The starting design was a 121-residue nanobody that sat against a patch of loops and short stretches of strand on cell division cycle protein 20 (Cdc20), using all three CDRs and a little of its framework.

Target sequence: MPARPRTTLHEHSAAVKALAWCPWERHLLASGGGTADRCIKFWHGATGASLQSVHTGSQVCGLLWSPSERELLSSHGFSQNELCLWSYPRMTRLREFTGHTARVLHIALSPDGGSVVSAAADETLRFWNVFAPRGAASTRFGSAAHFAAQCGIR

Starting nanobody: QVQLVESGGGLVQAGGSLRLSCAASGFISDDNRIHWYRQAPGKEREWVAAIILLNDSTHYADSVKGRFTISRDNAKNTVYLQMNSLKPEDTAVYYCNVAILGRGGRVSDYWGQGTQVTVSS

A model of the two together, with the target as the first chain:
Amino acid sequence: MPARPRTTLHEHSAAVKALAWCPWERHLLASGGGTADRCIKFWHGATGASLQSVHTGSQVCGLLWSPSERELLSSHGFSQNELCLWSYPRMTRLREFTGHTARVLHIALSPDGGSVVSAAADETLRFWNVFAPRGAASTRFGSAAHFAAQCGIR
Amino acid sequence: QVQLVESGGGLVQAGGSLRLSCAASGFISDDNRIHWYRQAPGKEREWVAAIILLNDSTHYADSVKGRFTISRDNAKNTVYLQMNSLKPEDTAVYYCNVAILGRGGRVSDYWGQGTQVTVSS
């Protein structure tokens, strides 16, 4: 068997820094482009078809899908070094998480889906309650779907 | 509970046209996508087309672009696949599908029974 890719997709205009397979929609792949690109792109993973492209305004360094809600988390660099929570498929910004002082390089999800850890060029790890855990009722503010912290409902 | 029922298949000569219908019963929110898949004898099921219900954007496999059109009639809760310029290699059972994310992250995958399309040379 030759050690070659089955297909190659060339639409990002900078380094592709982020990838995430959607756990609840067949064949749905998200990718994120670096500084000259700044897009989240969505693909049909079996055919390579381009489904959607969203300009975020900052390089996309990490992507995570919610295990339980139609949501996607992205991490970014300059100027705000933020994490952004998006609805899918609308791609509406639901919430932003700030605090890192340099580019957020990686994000990872806990096994139950209730915690996100971010790793940044500021040499810190930060822990966030972003998504509802898999198989459990939503936590008080663990779900971004209703924007309790961002909509001024406090 | 969601049920999907395909119809409109049949025998057609190469170059001909068919319109398939996928009638849905039960609620499907606009956050979902409805797909058409097909399966030829002895082959794996392959993706054909999708419509995103929020904005009616449509997407196609390369093998059918320019020949097939997916659309919907919201009033009838029905999705269509207009198939033009049919070729013998389009012969397959055609299925509509929706995957619905439910409570607790459980995905329910709904398929219709399929409708046979046969394209003779």

All structures and binding effects described here were computed, not measured. Numbering runs sequentially along each chain, without an antibody scheme.

In CDR1, Asp31 formed a salt bridge with the target's Arg90, Asn32 hydrogen-bonded to its Arg70, and Arg33 and His35 both engaged its Glu25. In CDR2, Leu54 lay against target Pro89 and Arg90, and His59 against Leu51. Framework Trp47 covered the target's His44 and Thr47. CDR3 set Leu101 and Val107 against target Trp24, while its Gly104 and Asp109 reached target Gly135 and Arg26, respectively.

The first design combined R33G, L54K and D56G. Arg33 had made a salt bridge with target Glu25, Leu54 had rested on Pro89 and Arg90, and Asp56 had no consistent partner. The variant was predicted to bind far more weakly than the start, and it could not be placed reliably on the target. Changing two contacting side chains probably mattered, though their effects could not be separated.

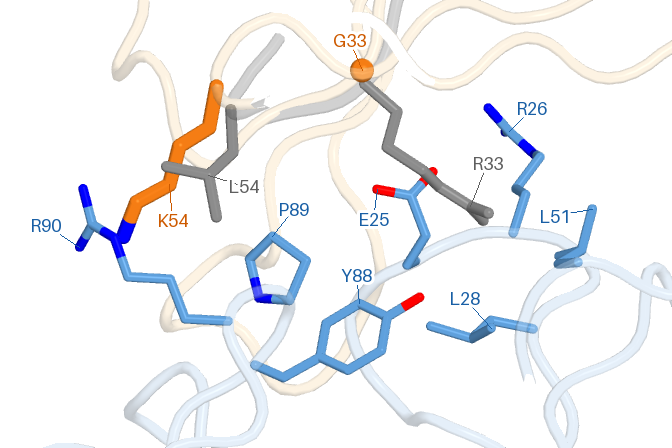
R33G and L54K overlaid on the starting pose near Glu25, Pro89 and Arg90, with old side chains gray, new ones orange and target residues blue. Here and below, any dashes link polar atoms that lie close in one sampled model; only those that persist from model to model count as bonds in the text.

D31R, H35L and H59Y came next. Asp31 had touched the target's Arg70 and Pro89 while pairing with Arg90, His35 had hydrogen-bonded to Glu25, and His59 had leaned on Leu51. Predicted binding was weaker, with no dependable pose. An arginine beside two target arginines may have been repelled, and leucine cannot hydrogen-bond through its side chain, but any of the swaps could have contributed.

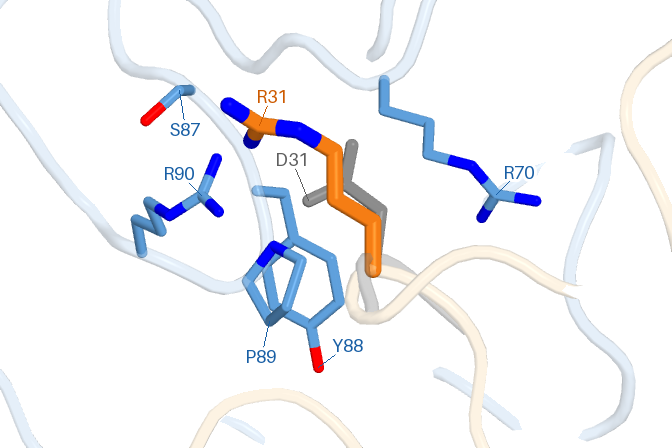
D31R overlaid on the starting pose beside target Arg70, Pro89 and Arg90.

H59M alone replaced the ring that lay on target Leu51. This design was predicted to bind more weakly than the start. Its placement was uncertain, so one can only suggest that a flexible, unbranched methionine settled less well on that surface.

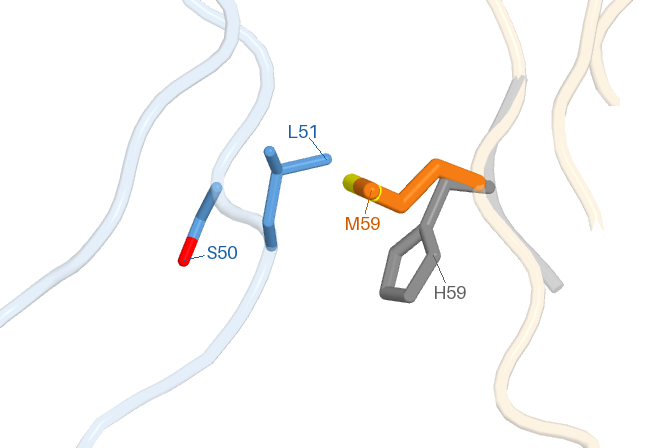
H59M superimposed on the starting pose at target Ser50 and Leu51.

L54D put a carboxylate where leucine had covered the target's Pro89 and Arg90. Computed binding became much weaker, and no convincing pose emerged. Although an acid beside an arginine looks attractive, this spot probably needed nonpolar contact with the proline ring and the arginine's aliphatic stem.

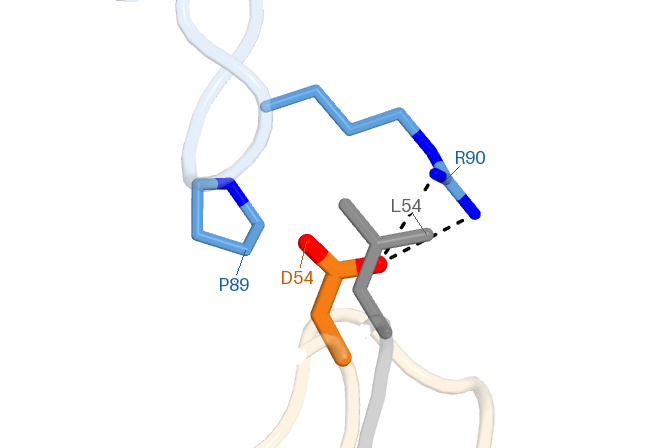
L54D with target Pro89 and Arg90.

Three CDR3 swaps followed: I100V, G104A and G105D. Gly104 had shared a main-chain hydrogen bond with target Gly135, whereas Ile100 only grazed Arg70 and Gly105 brushed Pro67, Ser68 and Arg134. The design was predicted to bind far more weakly and had no well-defined position. Glycine allows backbone angles that other residues resist, so replacing two may have distorted the loop, although no swap was tested separately.

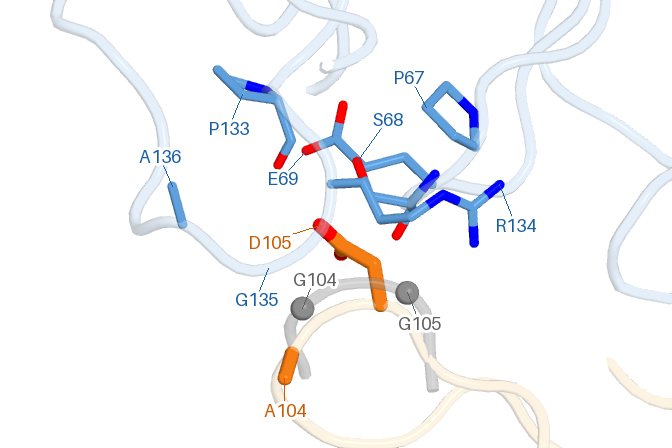
G104A and G105D overlaid on the starting pose near target Pro67, Ser68, Arg134 and Gly135.

Another design carried R33F, N97Y and L101E. Arg33 had paired with target Glu25, Asn97 had skimmed Arg26, and Leu101 had nestled among Trp24, Ser68, Glu69 and Arg70. Much weaker binding was predicted, without a trustworthy pose. One plausible cost was a negative charge pushed against Trp24 and Glu69, but the two new aromatic rings may also have played a part.

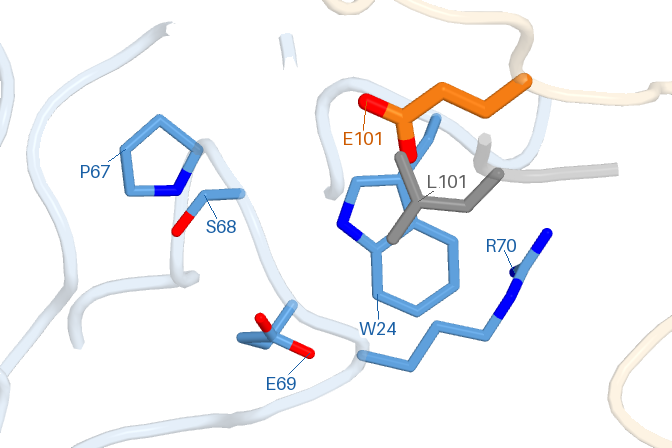
L101E among target Trp24, Ser68, Glu69 and Arg70.

L101F changed only that leucine, keeping a hydrophobic side chain between target Trp24 and the Ser68 to Arg70 loop. It was predicted to bind far more weakly than the start. No reliable contacts could be read, but the result suggested that the niche was selective for shape and poorly suited to a larger, flat ring.

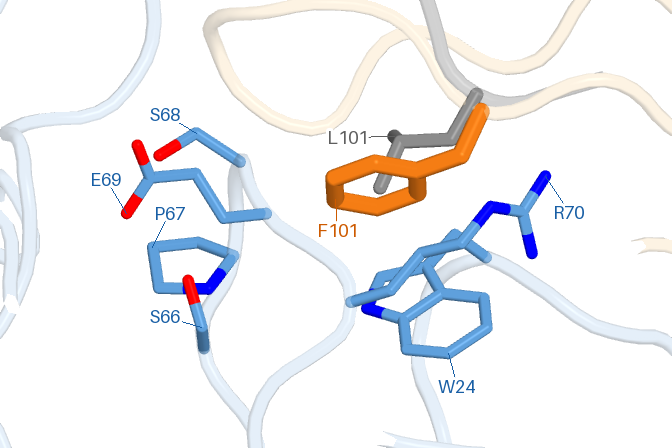
L101F laid onto the starting pose between target Trp24 and residues Ser66 to Arg70.

R33A trimmed to a methyl group the arginine that had lain along target Glu25 and paired with its charge. Modelled binding weakened, and the pose became uncertain. Alanine was probably too short to reach the target from this position.

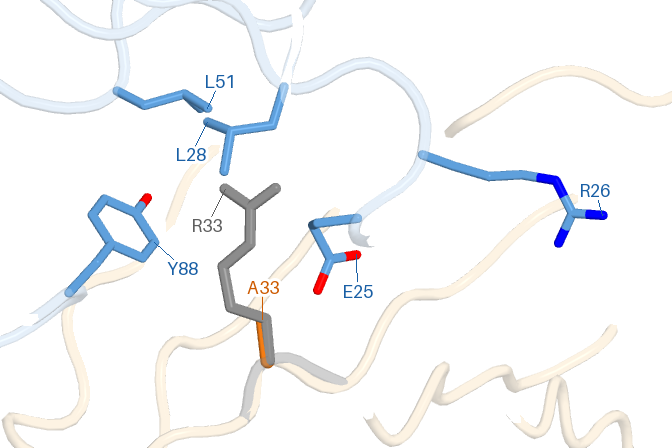
R33A overlaid on the starting pose near target Glu25, Leu51 and Tyr88.

A99R introduced a long cationic side chain where alanine had made only glancing contact with the target's Trp24, Glu25 and Arg70. The prediction was for weaker binding, with no settled pose. Despite the nearby glutamate, there may have been too little room for arginine. The start remained the running best.

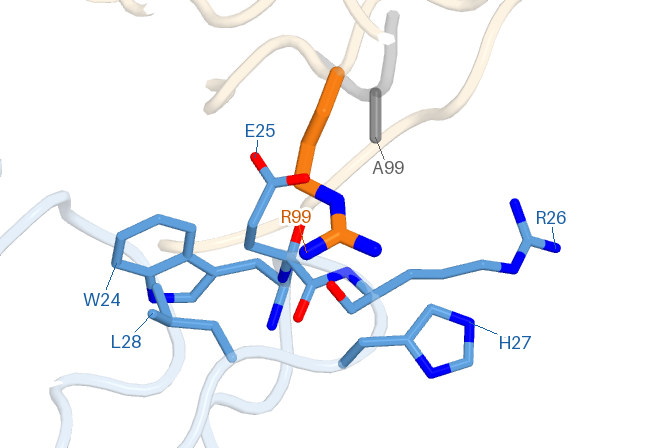
A99R superimposed on the starting pose beside target Trp24, Glu25 and Arg26.

R33Y exchanged the arginine paired with target Glu25 for a neutral phenol. This design was predicted to bind more tightly and became the running best. Tyr33 still lay against Glu25, and it now both touched and hydrogen-bonded to target Tyr88. Elsewhere, the binder's His59 gained a hydrogen bond to the backbone of target Ser50, while Leu54 slipped off Pro89. The ring and its hydroxyl apparently more than repaid the lost salt bridge.

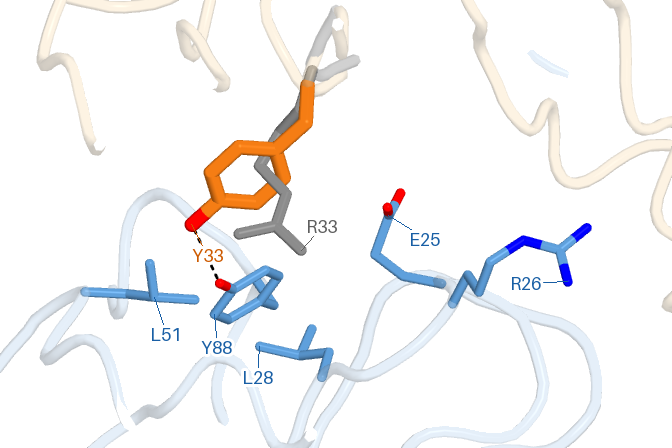
R33Y with target Glu25, Leu51 and Tyr88.

With Tyr33 carried forward, the next design added I52V, L54P and R103T, at residues that had touched target Pro89, Arg90 and Ala137, respectively. It was predicted to bind more weakly than the running best. Val52 and Pro54 kept their partners, but Thr103 had no lasting contact. That loss, the smaller valine or proline's constraint on CDR2 could each have been responsible.

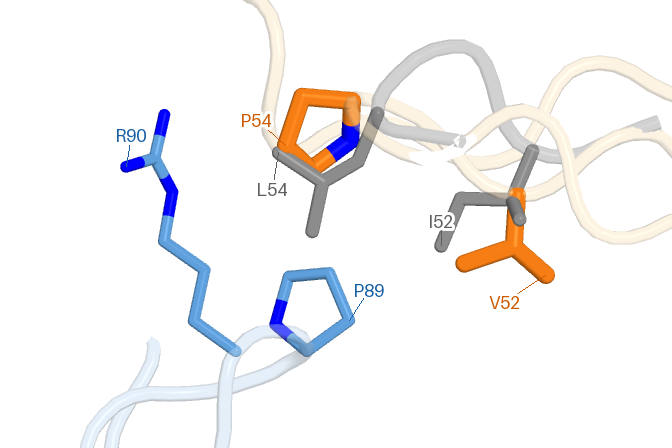
L54P and I52V beside target Pro89 and Arg90.

Y33G removed the side chain that spanned target Glu25 and Tyr88. Predicted binding fell sharply, and the nanobody no longer had a clear placement. As with alanine, a small residue here presumably left a gap, and glycine may also have loosened the backbone.

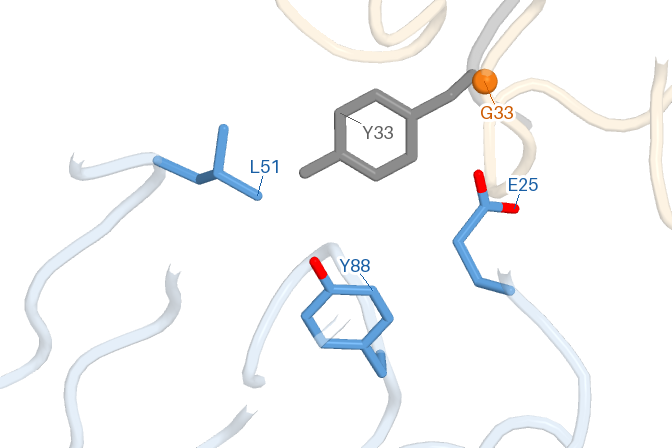
Y33G near target Glu25, Leu51 and Tyr88.

F27Y, L54V and H59L were then made together. Phe27 had touched the target's terminal Arg154, Leu54 its Arg90, and His59 both Leu51 and the Ser50 backbone. The combination was expected to bind more weakly. Tyr27 held no steady contact, and Leu59 stayed on Leu51 without the hydrogen bond. Val54 reached both Pro89 and Arg90, and the binder's Tyr33 picked up Leu51, but these gains seemingly did not cover the losses.

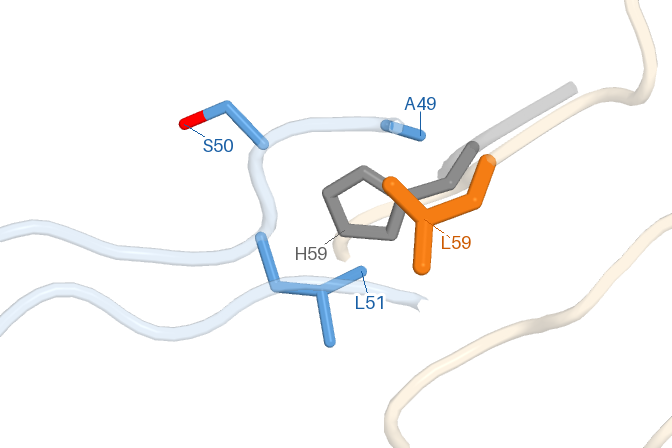
H59L beside target Ala49, Ser50 and Leu51.

I100L moved a methyl branch on a residue that just brushed target Arg70. Predicted affinity was essentially unchanged, and the swap was not kept. Leucine made the same marginal contact, which suggested that the interface depended little on the branching here.

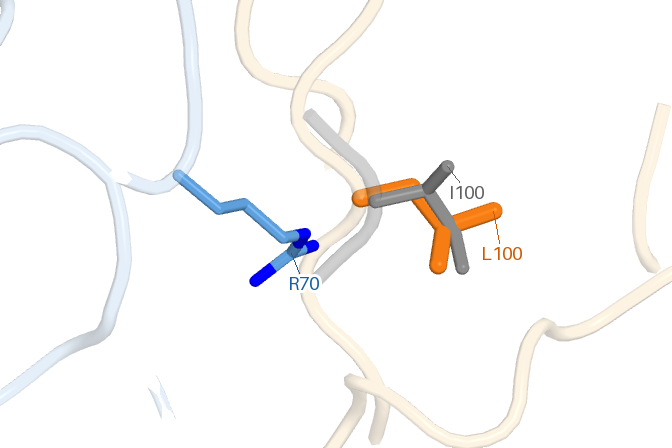
I100L next to target Arg70.

N32Y, H59L and G104L each altered a hydrogen-bonding residue: Asn32 had bonded to target Arg70, His59 to the Ser50 backbone, and Gly104 to the Gly135 backbone. The design was predicted to bind about as tightly as the running best, which stayed in place. All three bonds gave way to packing, with Tyr32 on Arg70, Leu59 on His44 and Leu51, and Leu104 on Gly135. In the rest of the binder, Asp31 gained a backbone hydrogen bond to Arg70, Leu54 regained Pro89, and Tyr33 lost its packing against Tyr88. Gains and losses appeared to cancel.

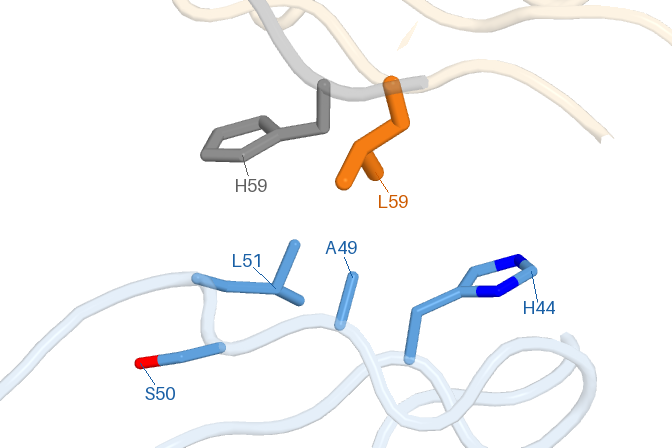
H59L with target His44, Ser50 and Leu51.

L101N placed an amide of similar size where leucine had sat among the target's Trp24, Ser68, Glu69 and Arg70. This design was predicted to bind much more weakly than the running best, and its position on the target was unresolved. Since asparagine roughly matches leucine in outline, the likely cost was burying a polar group against the tryptophan.

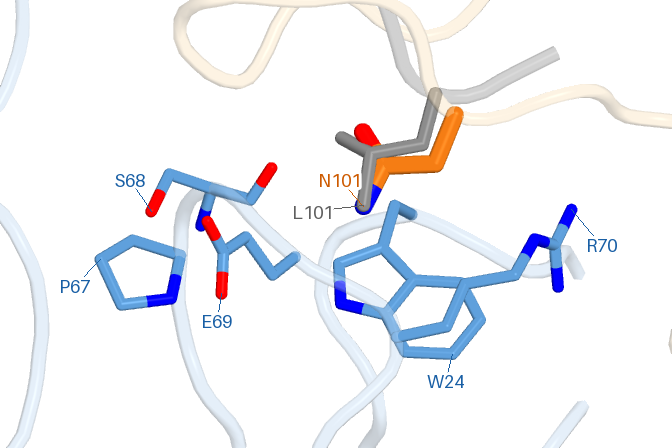
L101N among target Trp24, Ser68, Glu69 and Arg70.

I52L, H59F and D109E were also made on the Tyr33 design. Ile52 had rested on target Pro89, His59 had engaged Ser50 and Leu51, and Asp109 had paired with Arg26. This variant was predicted to bind far more tightly and became the running best. Leu52 stayed on Pro89, which Leu54 also recovered, Phe59 lay across Ser50 and Leu51 without the hydrogen bond, and Glu109 kept the salt bridge. Better nonpolar fit in CDR2 and the longer reach of glutamate were plausible reasons, but the modest contact changes did not fully explain so large a gain, and no single swap could be credited.

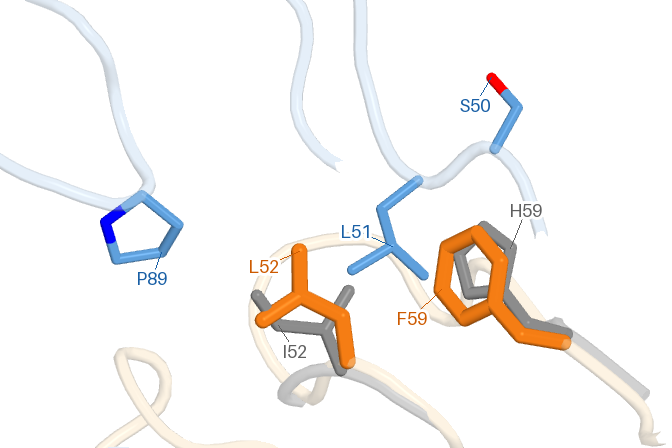
H59F and I52L with target Ser50, Leu51 and Pro89.

That design, carrying R33Y, I52L, H59F and D109E, was the best overall. It was predicted to bind far more tightly than the start, with moderate confidence in the modelled interface.

Final nanobody: QVQLVESGGGLVQAGGSLRLSCAASGFISDDNYIHWYRQAPGKEREWVAAILLLNDSTFYADSVKGRFTISRDNAKNTVYLQMNSLKPEDTAVYYCNVAILGRGGRVSEYWGQGTQVTVSS

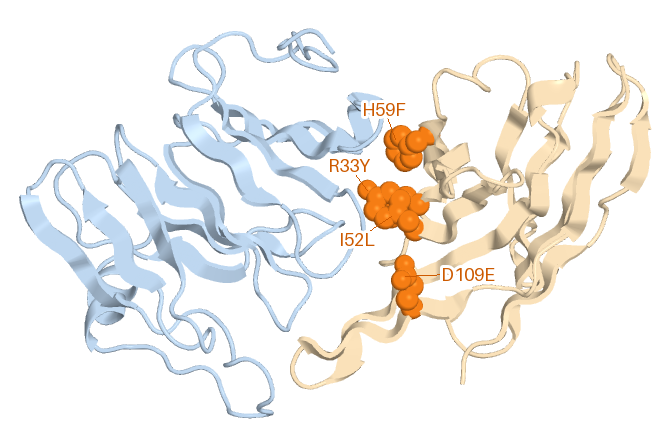
The whole final complex, with the target pale blue, the nanobody pale orange and the side chains changed by R33Y, I52L, H59F and D109E as orange spheres.

For this face of Cdc20, the predictions favored closely fitted aliphatic and aromatic side chains, supported by a few polar contacts. The clearest preferences in the binder were for leucine at 101, against target Trp24 and the Ser68 to Arg70 loop, and tyrosine at 33, spanning target Glu25 and Tyr88. Position 54 appeared to need a nonpolar side chain over target Pro89 and Arg90. Leu52 on target Pro89, Phe59 on Ser50 and Leu51, and Glu109 opposite Arg26 were favored as a set. The best design also kept Asp31 paired with target Arg90, His35 bonded to Glu25, and Trp47 over His44 and Thr47.

The predictions argued against a tiny residue at binder position 33, an acid at 54, methionine at 59, arginine at 99, and a polar or aromatic side chain at 101. Reversing the charge at 31 and replacing both Gly104 and Gly105 also looked unfavorable, although those changes were only tried alongside other swaps.